# A nanobody interface with the Clp protease adapter ClpS

Target, the ATP-dependent Clp protease adapter protein ClpS from Prevotella: MPQQQSDIRQKTRYKKPRMYKVTMHNDNITTMEFVIKVLIEIFHRTPDDAEQLMLKIHHEGSAMIGVYTYDMARTKVRTVTLMAQEKGFPLKTTYEPE

Starting nanobody (VHH): EVQLAESGGGLVEPGGSLRLSCAASGRISSISFMGWGRQAPGKQRELVATINSGGATYYVDSVKGRFTISRDNAKNTVYLQMNSLKPEDTAVYYCNAIIASGSFGASHSWGQGTQVTVSS

In silico complex, binder last:
């Protein structure tokens, strides 16, 4: 009998997946409330942590928001981009290999 | 609508102390955060410390335990007490006021900056 599932589980169990750094970038249009909302809802930051990250982006031009697998980083960045577009905000969120 | 005046910078030896002040005037009731950033030569500006309207404080790791932000509401003034100063703390320090109803990147009130130099 083939051991298809065990081979896949062994392969993925012992491989360290490539991780992606998600970065959020400052702009002069997107509101503070929207940024905090995104950090809480999409990136699961506590309200205090979201506030601190927002202030870091404001002061420094950008900040790393988190490190995720490829599929998670892509999904989170796409979701944020669509949410921002719906509100007319130019909020830029990017992901790249760590 | 908010004007900021920084003072207290100067030249100090490593291990010394300085106290920065930032007096706010104008439409100060709309301020959600006040704080300090700094910019060293050839480097990007970085956040140093913030205090919100409720008095909660936040510090970057590099200054925790050495720097203390505080406010005097009667004078509309925020202070940065800087102890155990290191050459790495050398920078122009900028006071900043942040209004929660605005855009997160739009120009807020930044002061003109005050130079802090820690030289051996």
């Amino acid at each position: 009998m083939p051991q298809q599932q065990s081979d896949i589980r062994q392969k993925t169990r012992y491989k360290k997946p490539r991780m992606y750094k998600v970065t959020m970038h400052n702009d002069n249009i997107t509101t503070m409330e929207f940024v905090i909302k995104v950090l809480i809802e999409i990136f699961h930051r506590t309200p205090d942590d979201a506030e601190q990250l927002m202030l870091k982006i404001h002061h420094e031009g950008s900040a790393m928001i988190g490190v995720y697998t490829y599929d998670m980083a892509r999904t989170k960045v796409r979701t944020v981009t669509l949410m921002a577009q719906e509100k007319g905000f130019p909020l830029k969120t990017t992901y790249e290999p760590e | 609508e908010v004007q900021l005046a920084e003072s207290g910078g100067g030249l100090v030896e490593p291990g010394g102390s300085l106290r920065l002040s930032c007096a706010a005037s104008g439409r100060i009731s709309s301020i959600s955060f006040m704080g300090w950033g700094r910019q060293a030569p050839g480097k990007q500006r970085e956040l140093v410390a913030t205090i919100n309207s409720g008095g909660a404080t936040y510090y970057v790791d590099s200054v925790k335990g050495r720097f203390t932000i505080s406010r005097d509401n009667a004078k509309n003034t925020v202070y940065l007490q800087m102890n155990s100063l290191k050459p790495e703390d050398t920078a122009v320090y900028y006071c900043n006021a942040i209004i929660a109803s605005g855009s997160f990147g739009a120009s807020h009130s930044w002061g003109q900056g005050t130079q802090v130099t820690v030289s051996s």

The site on ClpS comprised a mostly polar loop, N26 to T31, and the helical surface beside it. That surface included hydrophobic M32, V35, M54, L55 and I57, acidic D48, E51 and E60, and polar Q52, H58 and H59.

All structures and binding outcomes described here came from computational prediction, and none was measured. Numbering runs sequentially along each chain and follows no antibody scheme. Replacements were always in the nanobody, and each design was made from and compared with the working design, the best one up to that point.

## CDR3 and its neighboring loops

The first design carried G105N in CDR3. The starting nanobody had no reliable placement on ClpS, so G105 had no assignable partners. The predicted effect was negative. The variant could not be placed reliably either, leaving no structural explanation.

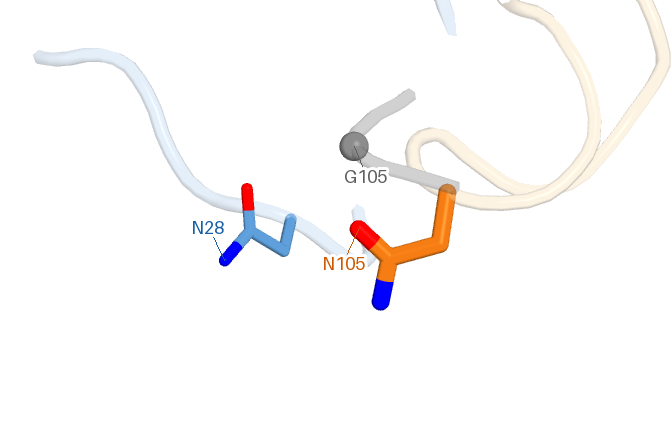
G105N near target N28, with the old binder laid onto the new pose, the old side chain in gray, the new one in orange and the target in blue. In every panel, a dashed line is a polar contact in that particular model; a bond that most other predictions lack is treated as absent in the text.

F33D+H108Y put an acid in CDR1 and a larger ring in CDR3, at positions whose contacts were likewise unknown. This design was a poorer predicted binder. Its position on the target remained uncertain, and the two effects could not be separated.

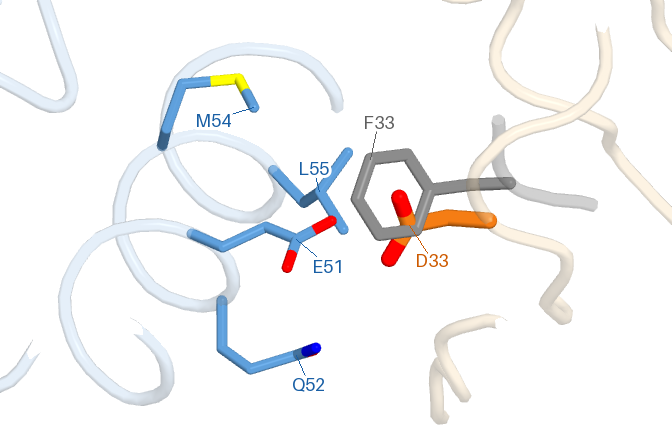
F33D with target E51, Q52, M54 and L55.

S103T+G105S enlarged two small CDR3 residues, neither with established partners. The pair was computed to be unfavorable, and no dependable interface emerged to show why.

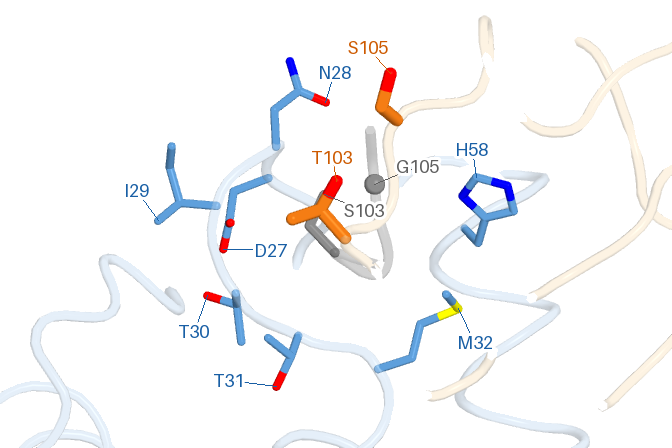
S103T+G105S with target D27 through M32 and H58.

T50L+F104T made a CDR2 position more hydrophobic and exchanged a CDR3 ring for a small polar side chain, again with no known contacts to start from. The modelled interaction got weaker, and the binding geometry stayed unresolved.

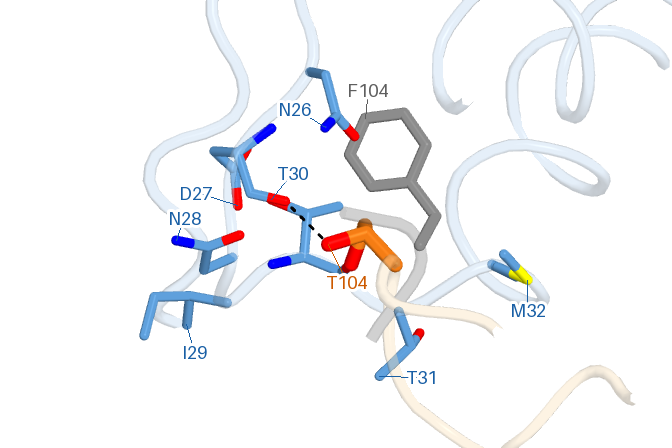
F104T with target N26 through M32.

A100P constrained the CDR3 backbone at an alanine whose surroundings were still undefined. It was predicted to impair binding. Proline removes a backbone hydrogen-bond donor, which may have mattered, but there was no trustworthy complex to confirm it.

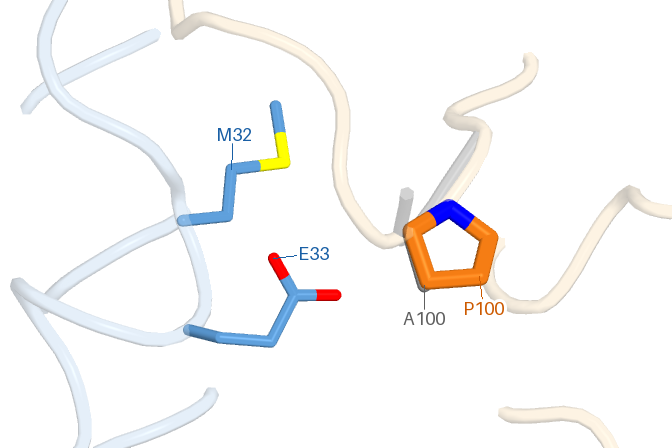
A100P with target M32 and E33.

F104I, also made on the unplaced starting nanobody, exchanged a flat aromatic ring for a branched aliphatic side chain. The result was a better predicted binder and became the working design. The nanobody now had a defined position, with I104 nestled against target T30, M32, V35, I57 and H58. Its backbone hydrogen-bonded to the backbone of target T30 and to target H58. Isoleucine probably fitted this largely hydrophobic patch better than the bulkier phenylalanine, while offering more nonpolar surface than the threonine tried earlier.

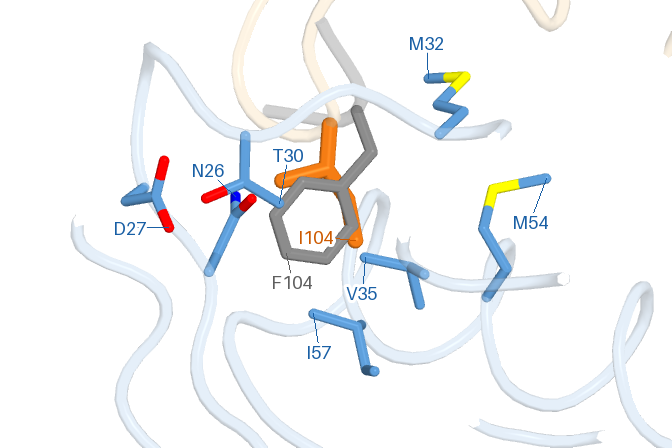
F104I with target T30, M32, V35, M54 and I57.

S103D replaced a serine that hydrogen-bonded to the backbone of target N28 and lay against target I29. The predicted effect was negative, and the complex lost its defined arrangement. Aspartate may have been a poor match because it brought negative charge toward backbone carbonyls in a loop that already held target D27.

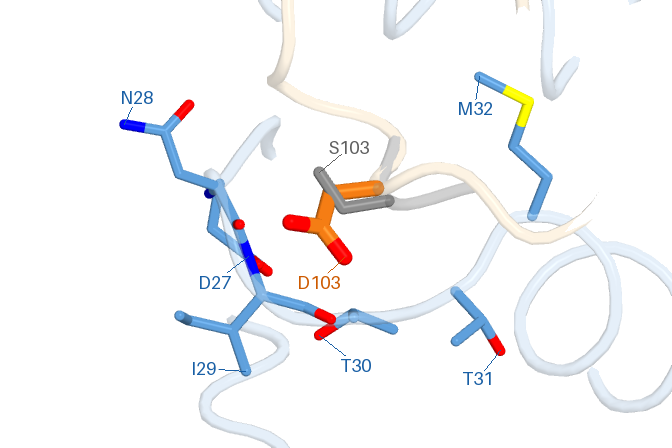
S103D with target D27 through M32.

N96L+I104F changed a CDR3 asparagine that only grazed target H58 and H59, and restored phenylalanine where I104 met the patch around target M32 and V35. The modelled interaction got much weaker, with no reliable placement. This agreed with the earlier preference for isoleucine at 104, although N96L may have added to the loss.

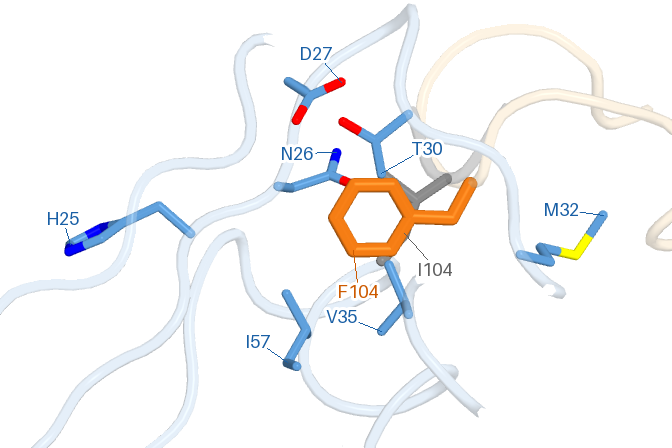
I104F with target N26, D27, T30, M32, V35 and I57.

## The helical face and the edge of the target loop

Y58W+S101R enlarged a CDR2 tyrosine resting on target Q52 and a CDR3 serine in marginal contact with target T31. Predicted binding was essentially unchanged, and the pair was not kept. W58 still rested on target Q52, while R101 only brushed target T31 and E33. Elsewhere, binder L47 met target L55 and binder T50 hydrogen-bonded to target Q52, without net benefit.

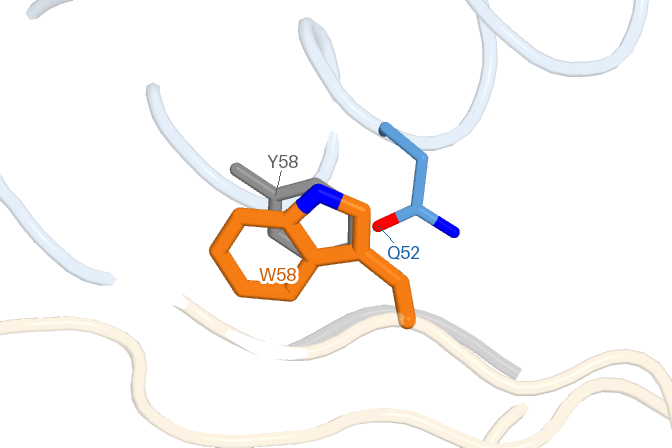
Y58W with target Q52.

F33W+G105Y added bulk in CDR1 and CDR3. F33 had lain against target E51, M54 and L55, while the G105 backbone hydrogen-bonded to target N26 and the backbone of target D27. The design was computed to be strongly unfavorable and could no longer be placed with confidence. Crowding at either position was plausible, but neither replacement was tested alone.

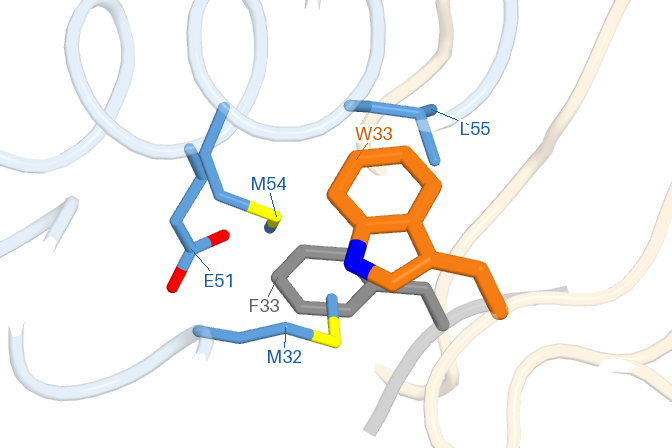
F33W with target M32, E51, M54 and L55.

G54R put a long, positively charged side chain on a CDR2 position that had no consistent contact with ClpS. It was predicted to improve binding and joined F104I in the working design. R54 formed a salt bridge with target D48. Binder N52 also gained a hydrogen bond to that aspartate, and binder I104 reached target M54. The likely benefit was charge complementarity with an acidic stretch of helix that glycine could not engage.

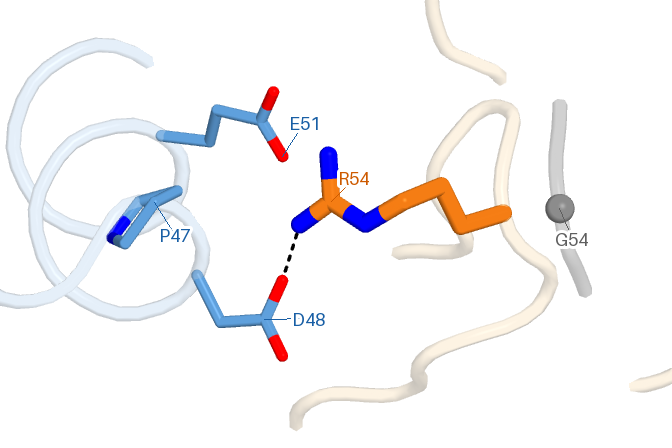
G54R with target P47, D48 and E51.

I99Y+G105H introduced rings at an isoleucine that skimmed target M32 and at the glycine bonded to target N26 and D27. This was a far poorer predicted binder, with no dependable geometry. Both designs with a ring at 105 had now fared badly, suggesting limited room there, although each carried a second replacement.

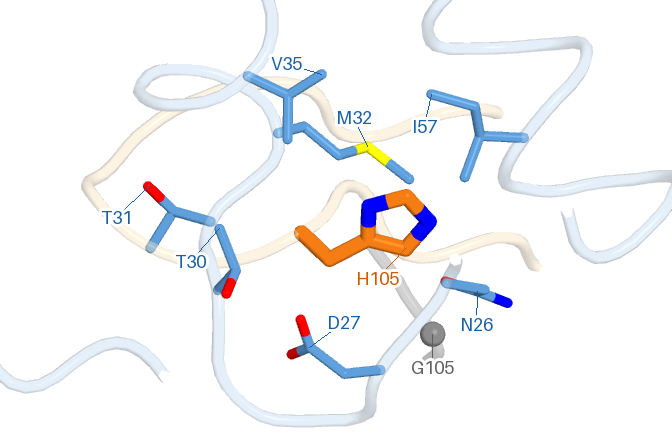
G105H, with the variant laid onto the earlier design's pose, near target N26, D27, T30 and M32.

Y58N shortened the CDR2 side chain that leaned on target Q52. The modelled interaction got weaker. N58 still touched the same glutamine, so the contacts did not explain the loss.

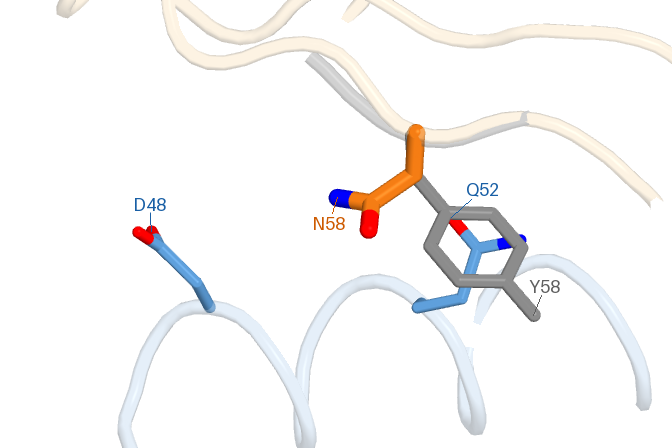
Y58N with target D48 and Q52.

I98L+I99S altered adjacent CDR3 residues: I98 had sat against target M32 and L55, whereas I99 made only glancing contact with that methionine. The predicted effect was positive, and both replacements were carried forward. L98 kept target M32 and met target H58 in place of L55, while S99 remained peripheral. Leucine's different branching may have fitted better, or serine may have suited a position with little to bury.

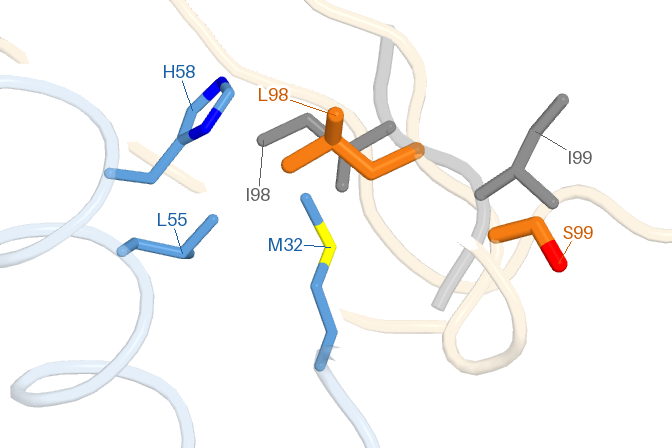
I98L+I99S with target M32, L55 and H58.

G105S added a small side chain to the glycine whose backbone engaged target N26 and D27. It was predicted to impair binding. S105 preserved those bonds, added another to the backbone of target D27, and touched target N28, as did binder S103. However, binder N52 lost its bond to target D48, and binder I104 lost contact with target M54. Together with the earlier variants at 105, this suggested that even a small side chain disturbed the seating of the nanobody.

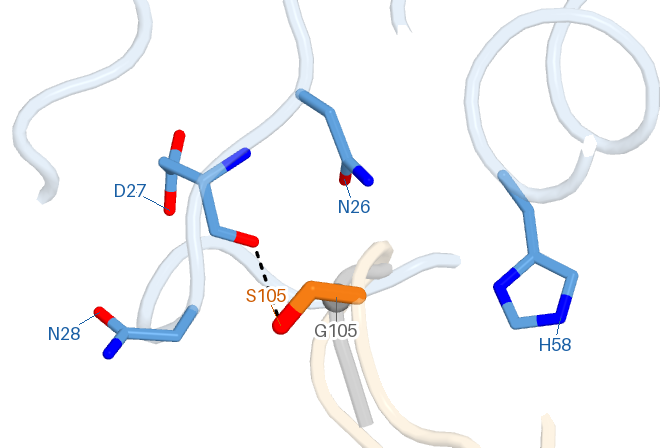
G105S with target N26, D27, N28 and H58.

## CDR2 on the acidic helix and the flanks of CDR3

N52S+Y58E changed an asparagine hydrogen-bonded to target D48 and E51, and a tyrosine that by then both touched and hydrogen-bonded to target Q52. The computed effect was about neutral, so the working design stayed as it was. S52 bonded only to target E51. E58 kept the bond to target Q52 and lay along target L55, K56 and H59, close to the like charge of target E60.

Other contacts shifted too: binder F33 traded target E51 for M32, binder T50 touched and hydrogen-bonded to target H59, and binder W110 left target H58 and H59. The gains may have been offset by these losses and by charge repulsion.

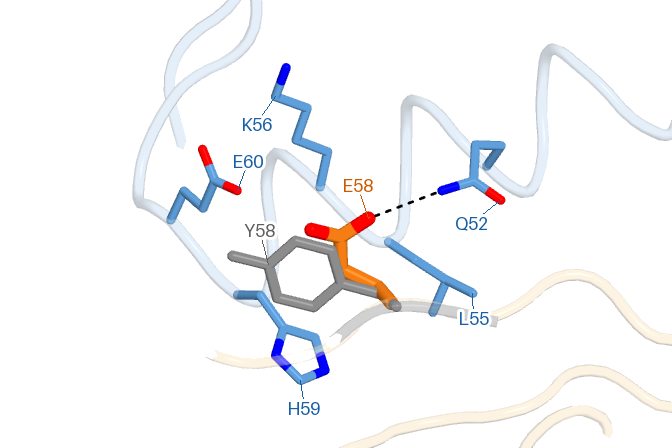
Y58E, with the old binder laid onto the new pose, near target Q52, L55, K56, H59 and E60.

N52H+S109D replaced the same asparagine, partner of target D48 and E51, along with a CDR3 serine at the fringe of target H58. The pair was computed to be unfavorable. H52 rested on target E51 without the former hydrogen bonds, and D109 had no lasting contact. Binder F33 again traded target E51 for M32, and binder T50 bonded to target H59. Binder Y58 shifted its packing from target Q52 to L55, while binder W110 left target H58. Lost hydrogen bonding at 52 was a plausible cause, though D109 could not be excluded.

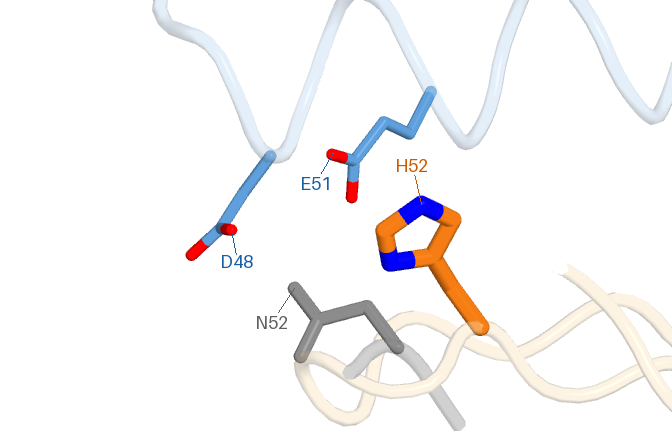
N52H with target D48 and E51.

N52S+S103P shortened the asparagine bonded to target D48 and E51, and replaced a serine that touched target I29 and bonded to the backbone of target N28 and I29. The modelled interaction got stronger, and both replacements entered the working design. S52 retained a bond to target E51, and P103 lay against target N28 and I29. Binder F33 gained target M32, binder T50 bonded to target H59, and the backbone of binder T57 bonded to target Q52. Binder Y58 no longer packed against that glutamine, and binder W110 left target H58 and H59.

Proline may have held CDR3 in a suitable turn, making up for the serine's lost bonds. The neutral result of N52S+Y58E pointed that way, but did not isolate the proline's contribution.

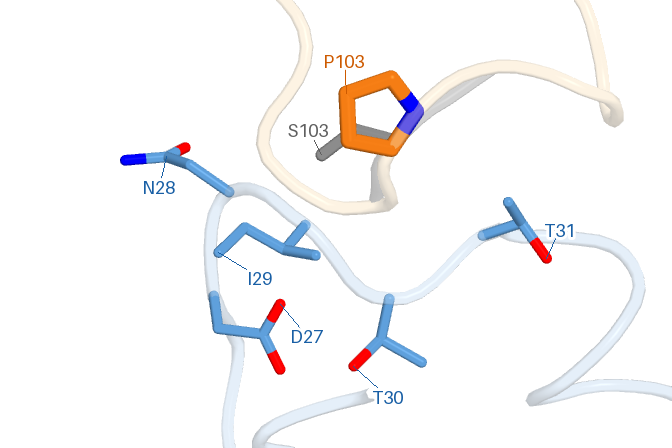
S103P with target D27 through T31.

A56V+H108G enlarged a CDR2 alanine touching target E51 and removed a CDR3 histidine that both contacted and hydrogen-bonded to target H58. This design was a better predicted binder and was kept. V56 spread across target D48, E51 and Q52, while G108 made no persistent contact. Valine probably covered more of the helix, and glycine may have eased the loop's conformation, but their contributions could not be separated.

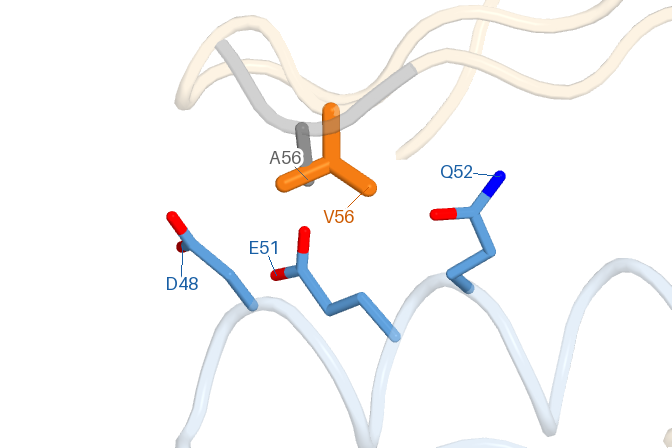
A56V with target D48, E51 and Q52.

## The interface as a whole

The best design overall carried N52S+G54R+A56V+I98L+I99S+S103P+I104 in its core contact loops, with the isoleucine coming from F104I, together with H108G. It was a far better predicted binder than the starting nanobody, and its interface was modelled with confidence.

Final nanobody: EVQLAESGGGLVEPGGSLRLSCAASGRISSISFMGWGRQAPGKQRELVATISSRGVTYYVDSVKGRFTISRDNAKNTVYLQMNSLKPEDTAVYYCNALSASGPIGASGSWGQGTQVTVSS

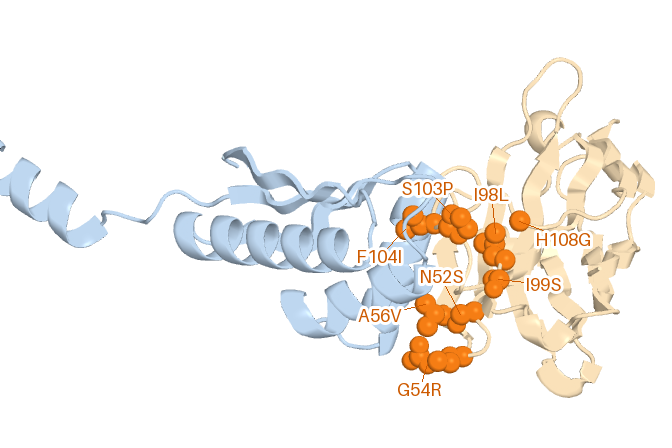
The whole final complex, with ClpS in pale blue, the nanobody in pale orange and the side chains that differ from the start as orange spheres.

The predictions favored a branched aliphatic residue at binder position 104, set against target M32, V35, M54 and I57. Binder L98 and F33 extended the hydrophobic cover around target M32. Much of the remaining CDR3 interface depended on main-chain hydrogen bonds, from binder A100, G102, I104 and G105 to the target stretch between N26 and E33, with binder P103 resting on target N28 and I29.

In CDR2, the predictions favored a positive charge at 54, where arginine finally paired with target D48 and E51. The best combination also had a small hydrogen-bond donor at 52 and a compact hydrophobic residue at 56. Binder T50 bonded to target H59, and binder Y58 lay along target L55, K56 and H59 while bonding to target E60.

The predictions argued against replacing glycine at binder position 105, and against phenylalanine at 104, aspartate at 103, proline at 100 and asparagine at 58. Histidine at 52 and replacements of F33 were also disfavored, though only tested in pairs. Overall, they favored a compact CDR3 with its backbone free to pair with the target loop, and a CDR2 that met the acidic helix with positive charge and hydrogen-bond donors.